A tryptophan at the start of a helix, just past a short glycine-bearing loop, marks this site on a transposase family protein from Escherichia coli. The binder is a nanobody. Every structure and outcome here is a prediction, with no measured affinity behind it.

Target: MELKKLMEHISIIPDYRQAWKVEHKLSDILLLTICAVISGAEGWEDIEDLGETHLNFLKQYGDFENGIPVHDTIARVVAGAYTLL

Starting nanobody: QVQLQESGGGLVQAGGSLRLSCAASGSIDSLYLLTWYRQAPGKQREWVATMLMSIMLMYASSVEGRFTLSRDNAKNTVYLQMNSLKPEDTAVYYCNLLYRGGGYWGQGTQVTVSS

This is the structural model for those sequences.
């Protein structure tokens, strides 16, 4: 998997939320989610846990200065993005 | 509550094709992140392909060009079309759905590719 190509694809997805209110961009949350799923995450809590475990790796490709979002935030943001796509 | 059922597995000769189905039942509006994994005996579960919502399809390099994801929203079903099958594709194939209410797994379907 080429993460740079992945980021190119997910970066074109518009973020439906108001930019001033978010700690993590949609593209960063999707990066986290996809990387976790490829690594075998079985649910939203696993995605959070894998993000925490691999935070330094994720920082190379996305903005995680504020750490990893909690799993409920991940689930809500992904669910919200569905209605735009 | 969501339930997933895989189907479409079986025995096929190398070079053949199969189409797997992952059907979701229960009250869901749509499928937003559905992933196929596979596990051969004695090996770790391996990522195969992911459908992200309606527009992004991702494949493991070992299957890219041979496997194709598609879906039927009316049936809440995602398909994995597997072409040019190889003995190395022999495994139990599982689908996983990430939906707002959590992650859900099917029971798996056996795919056996003979040489």
């Amino acid at each position: 998997m080429e993460l740079k190509k992945l980021m190119e694809h997910i970066s074109i997805i518009p973020d439906y939320r108001q930019a001033w209110k978010v700690e993590h961009k949609l593209s960063d949350i999707l990066l986290l989610t996809i990387c976790a799923v490829i690594s075998g995450a079985e649910g939203w809590e696993d995605i959070e846990d894998l993000g925490e475990t691999h935070l330094n790796f994720l920082k190379q490709y996305g903005d995680f200065e504020n750490g990893i979002p909690v799993h409920d935030t991940i689930a809500r943001v992904v669910a919200g993005a569905y209605t735009l796509l | 509550q969501v339930q997933l059922q895989e189907s479409g597995g079986g025995l096929v000769q190398a070079g053949g094709s199969l189409r797997l189905s992952c059907a979701a039942s229960g009250s869901i509006d749509s499928l937003y992140l559905l992933t196929w994994y596979r596990q051969a005996p004695g090996k770790q579960r391996e990522w195969v392909a992911t459908m992200l919502m309606s527009i992004m399809l991702m494949y493991a390099s070992s299957v890219e060009g041979r496997f194709t994801l598609s879906r039927d929203n009316a049936k809440n079903t995602v398909y994995l079309q597997m072409n040019s099958l190889k003995p190395e594709d022999t495994a139990v194939y599982y689908c996983n759905l990430l939906y707002r209410g959590g992650g859900y797994w099917g029971q798996g379907t056996q795919v056996t590719v003979s040489s």

Numbering runs sequentially along each chain, not by an antibody scheme. Changes are always in the nanobody, and the residues they touch are the target's. Each design is compared with the running best, initially the starting nanobody.

What happens with L31→K in CDR1 and L98→E in CDR3? L31 grazes target Y82, while L98 rests against G43 and W44.

Result: The modelled interface deteriorates sharply, with no reliable placement of the nanobody. Burying a charge at 98 may be costly, though either change could be responsible.

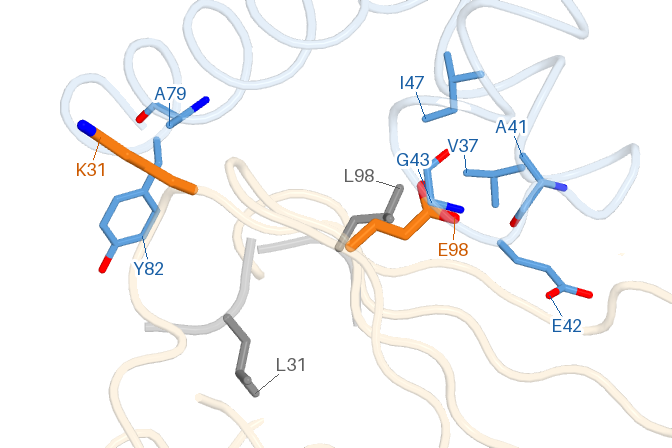
L98→E and L31→K overlaid on the earlier pose near target G43 and Y82, with old side chains gray, new ones orange and target residues blue. These views use one predicted model apiece and draw its polar contacts as dashes; the text counts only contacts that most of the models share.

How do Y32→V, T35→S, L98→T and G103→A fare? Y32 meets target A79 and Y82, T35 meets V37, L98 meets G43 and W44, and G103 skims E42 and G43.

Result: The design is far inferior by the score, and its pose is uncertain. Shrinking three contacting side chains plausibly removes too much packing.

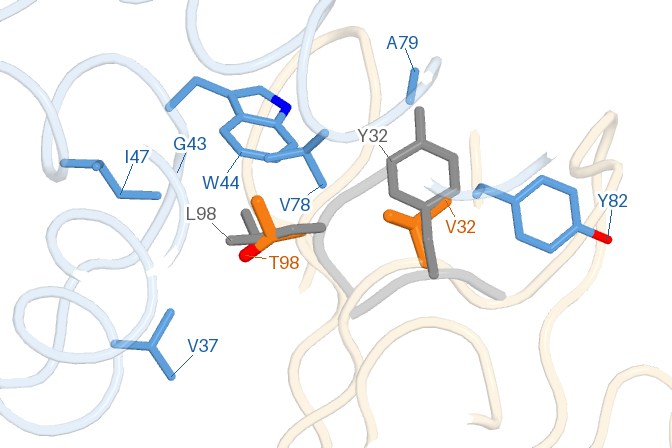
L98→T and Y32→V overlaid on the earlier pose near target W44 and Y82.

What about D29→Y, Y32→L, L33→Y and Y99→R? D29 brushes target Y82, Y32 lies against A79 and Y82, L33 touches V37, and Y99's backbone hydrogen-bonds to W44.

Result: Predicted binding is much weaker. No dependable pose emerges, so contacts cannot say why.

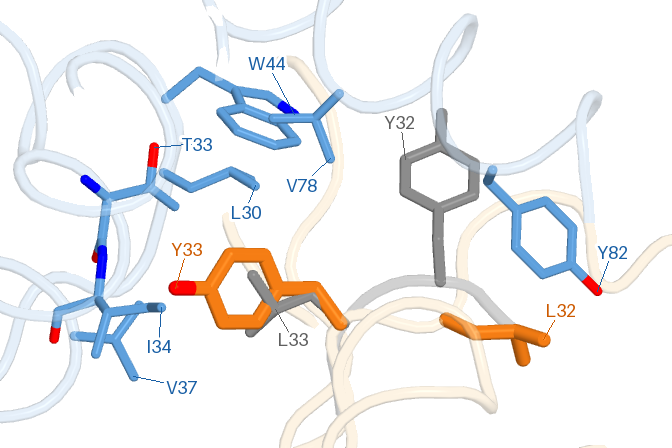
L33→Y and Y32→L near target V37 and Y82.

Where do Y32→F, M53→F, I55→T and G103→L lead? Y32 contacts target A79 and Y82, and G103 grazes E42 and G43. In CDR2, M53 covers A81, Y82 and L85, and I55 also meets L85.

Result: Again the modelled interface deteriorates greatly and the pose is unsettled. No single change can be blamed.

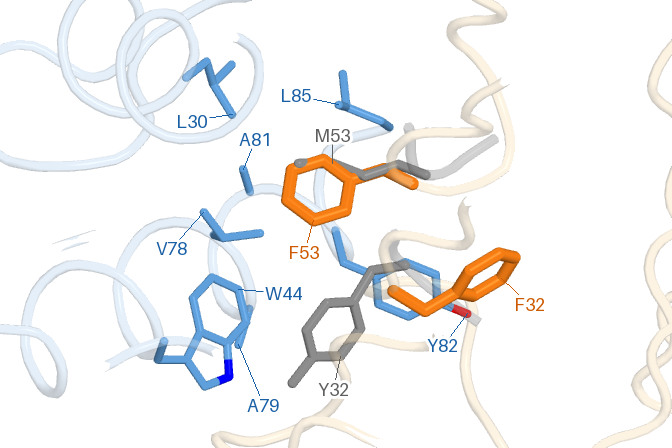
M53→F and Y32→F overlaid on the earlier pose near target Y82 and L85.

What if M53→F is paired with L31→G? M53 lies on target A81, Y82 and L85, and L31 only brushes Y82.

Result: The modelled interface improves, making this the running best. F53 meets target V78, Y82 and L85, while G31 still grazes Y82. Nanobody W47 gains V37, and Y32 leaves A79 and Y82. A ring probably suits this hydrophobic patch, although glycine may also help by relaxing CDR1.

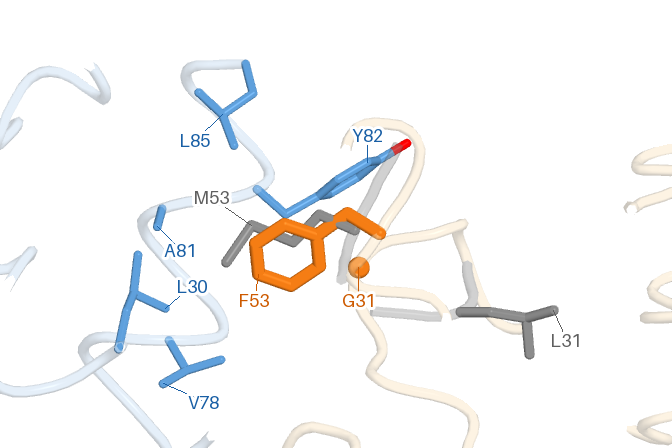
M53→F and L31→G near target V78, Y82 and L85.

How do D29→F, S30→A, F53→V and N96→Y compare? D29 and S30 now both touch target Y82, F53 spans V78, Y82 and L85, and N96 skims E42.

Result: This design is predicted to bind much more weakly. The backbones of F29 and A30 hydrogen-bond to target Y82, and Y96 bonds to G43's backbone. But V53 keeps only Y82, and framework Y37 loses its bond to target A41. The new bonds apparently cannot offset those losses.

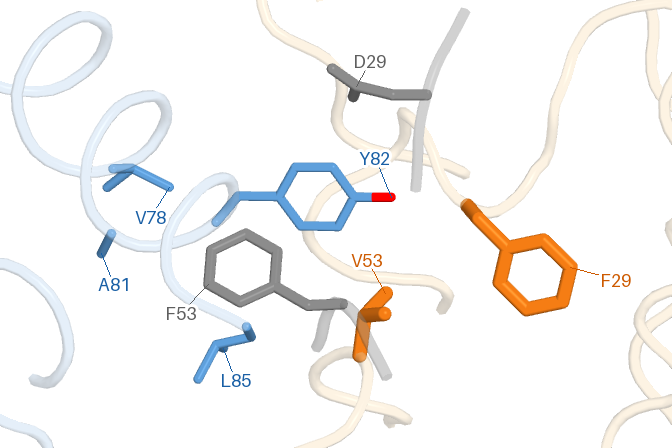
F53→V and D29→F near target V78, Y82 and L85.

What follows from M56→L in CDR2 and G101→Y in CDR3? M56 touches target L6 and H9, while G101 has no lasting contact.

Result: Tighter binding is predicted, and both changes join the running best. L56 keeps only H9, but Y101 lies across target D72, A75 and R76. That added helix surface is the likelier source of the gain.

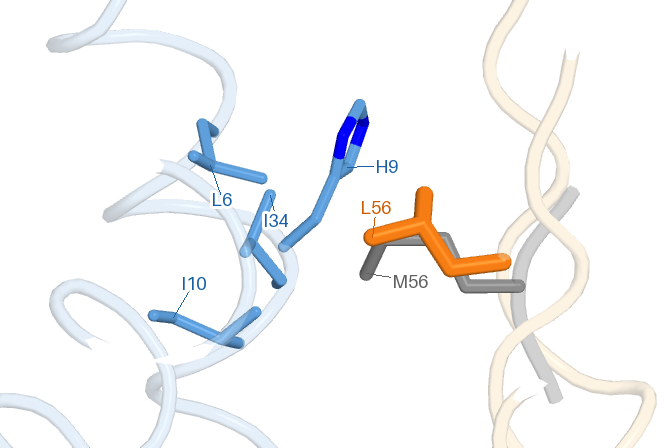
M56→L near target L6 and H9.

What do L52→F and L98→H do? L52 lightly touches target I34, and L98 sits against G43 and W44.

Result: The design is far inferior by the score and finds no convincing pose. Every replacement of L98 has been more polar and has accompanied this outcome, suggesting a hydrophobic requirement, though none came alone.

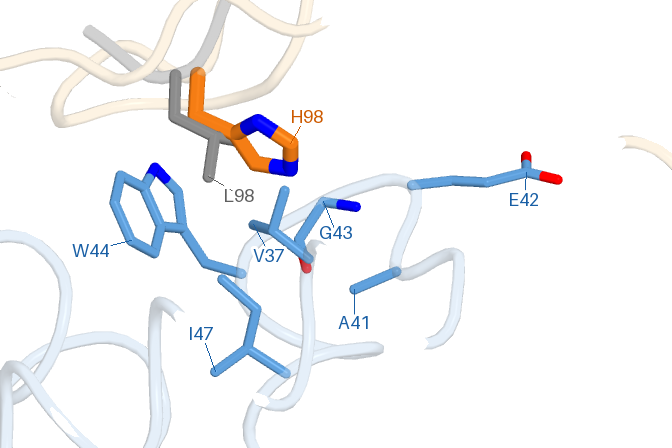
L98→H near target G43 and W44.

What about S30→H, S54→D, R100→G and G103→A? S30 contacts target Y82, R100's backbone hydrogen-bonds to W44, and neither S54 nor G103 has a steady partner.

Result: Superior by the score, this becomes the running best. H30 stays against target Y82, D54 hydrogen-bonds to it, and F53 adds A81. G100 keeps the bond to W44, which needs no side chain, and A103 skims E42 and G43. Better enclosure of Y82 may explain the gain, but the credit cannot be divided.

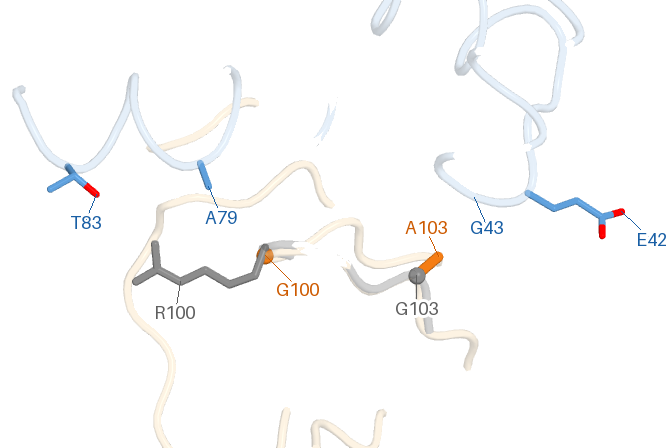
R100→G and G103→A near target E42, G43 and A79.

How does L33→F with Y101→G turn out? L33 now touches target T33, and Y101 covers D72, A75 and R76.

Result: The modelled interface deteriorates. F33 spreads over target L30, T33, I34 and V78, but G101 merely grazes W44 and A75, and G100 loses its bond to W44. Losing the tyrosine probably outweighs the added packing.

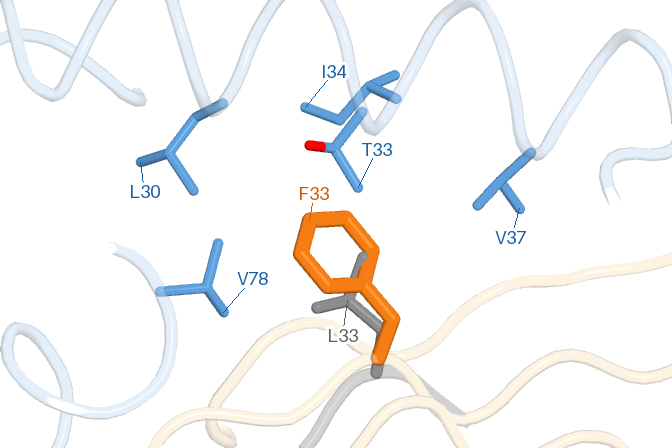
L33→F near target L30, T33, I34 and V78.

What if H30→S, G31→L, F53→M and Y101→G restore starting residues? H30 meets target Y82 and G31 brushes it. F53 covers V78, A81, Y82 and L85, and Y101 covers D72, A75 and R76.

Result: Predicted binding weakens greatly. S30 and L31 make no steady contact, M53 misses V78, and G101 only skims W44 and A75. Removing these rings likely loosens both ends of the target helix.

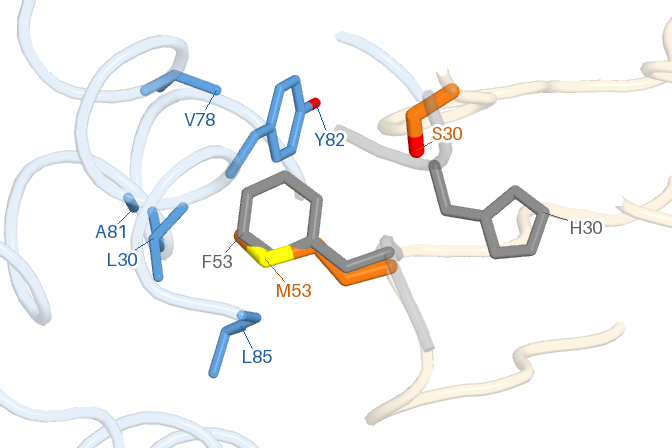
F53→M and H30→S near target V78 and Y82.

How do L52→I and A103→F fare? L52 grazes target I34, and A103 grazes E42 and G43.

Result: The design is much inferior by the score. I52 settles against I34, and F103 against E42, G43, W44 and I47. Yet framework Y37 loses its bond to target A41, W47 leaves V37, and F53 leaves L85. The added bulk may shift the nanobody off established contacts.

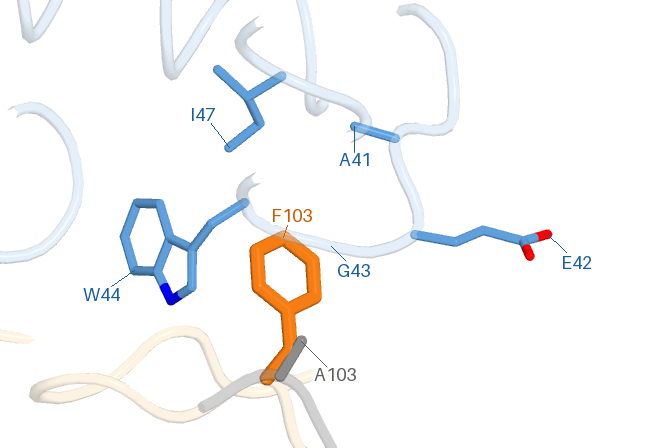
A103→F near target E42, G43, W44 and I47.

What comes of T50→V and G102→M? T50 brushes target V37, and G102's backbone hydrogen-bonds to W44.

Result: The nanobody is predicted to bind more weakly. M102 keeps the bond and V50 skims I34 and V37, but framework Y37 and W47 lose packing on target G40 and V37, respectively. A small shift in seating may be responsible.

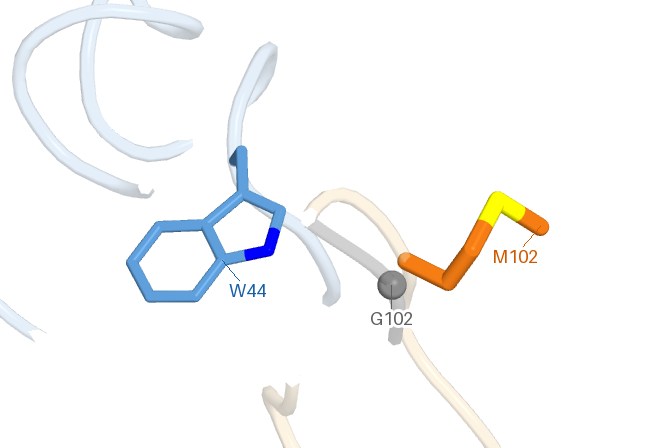
G102→M beside target W44.

And Y99→H with Y101→Q? Y99 grazes target W44, while Y101 rests on D72, A75 and R76.

Result: The modelled interface deteriorates. H99 has no lasting partner, and Q101 touches W44, D72, A75 and R76 only lightly. Flexible glutamine seems a poor substitute for a flat ring.

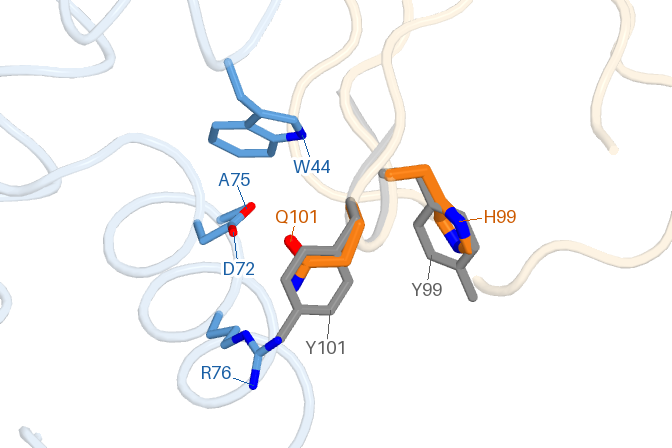
Y101→Q and Y99→H near target W44, D72, A75 and R76.

What happens with Y59→P and Y101→F? Y59 brushes target M1, and Y101 spans D72, A75 and R76.

Result: Much weaker binding is predicted. P59 loses its contact, F101 loses R76, and nanobody Y37, W47 and L98 all give up packing. The missing hydroxyl may matter, but proline could equally distort the strand following the CDR2 turn.

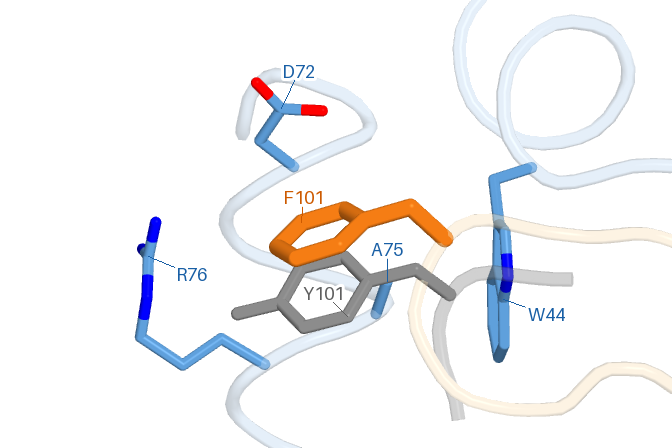
Y101→F near target D72, A75 and R76.

Where do L33→A and L56→Q lead? L33 touches target T33, and L56 touches H9.

Result: By the score, the design is far inferior. Q56 stays on H9 and adds a hydrogen bond, but A33 loses contact and F53 leaves A81. Nanobody Y32 moves against target W44, V78 and A79, perhaps because CDR1 rearranges around a cavity.

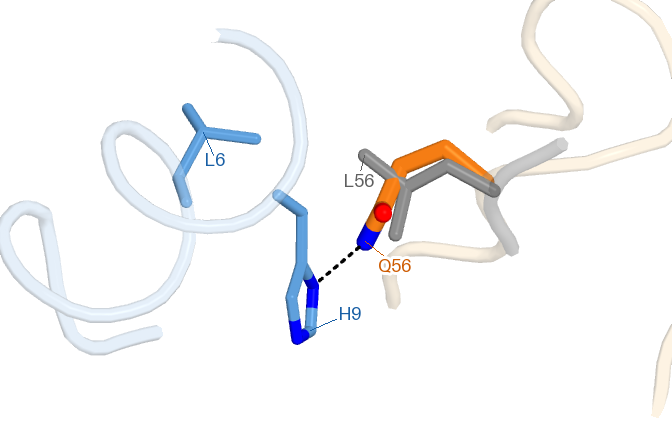
L56→Q near target L6 and H9.

What about G31→D, F53→L, Y101→W and A103→F? G31 grazes target Y82, F53 covers V78, A81, Y82 and L85, Y101 spans D72, A75 and R76, and A103 skims E42 and G43.

Result: The modelled interface deteriorates severely, leaving no trustworthy pose. Crowding in CDR3 is possible, but the cause is unresolved.

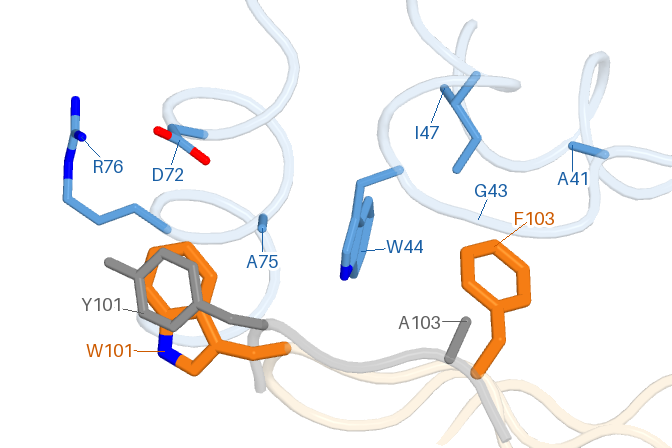
Y101→W and A103→F near target W44, D72 and R76.

The best design overall carries S30→H, L31→G, M53→F, S54→D, M56→L, R100→G, G101→Y and G103→A. It is far superior to the start by the score, and its interface is confidently modelled.

Final nanobody: QVQLQESGGGLVQAGGSLRLSCAASGSIDHGYLLTWYRQAPGKQREWVATMLFDILLMYASSVEGRFTLSRDNAKNTVYLQMNSLKPEDTAVYYCNLLYGYGAYWGQGTQVTVSS

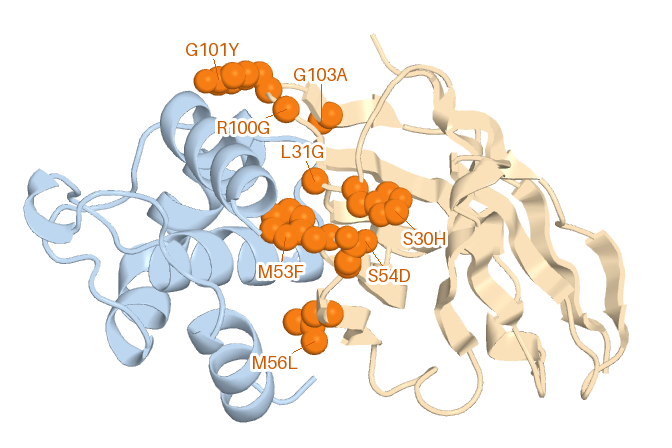
The final complex, target pale blue and nanobody pale orange, with side chains that differ from the start as orange spheres.

What does this target want? The predictions favor phenylalanine at nanobody position 53 against target V78, A81, Y82 and L85, with H30 and a hydrogen-bond acceptor, D54, around Y82. They favor tyrosine at 101 across target D72, A75 and R76, and leucine at 98 against G43 and W44, with G100 and G102 bonding to W44 through their backbones. Leucines at 33 and 56 meet target T33 and H9. The framework matters too: Y37, R45, W47 and W105 hold the target stretch from V37 to E42, where R45 forms a salt bridge with E42.

The predictions argue against polar residues at 98, bulk at 103, smaller side chains at 33 or 53, and replacing Y101, though all these changes came with others. Above all, they disfavor new contacts gained at the expense of the framework's grip.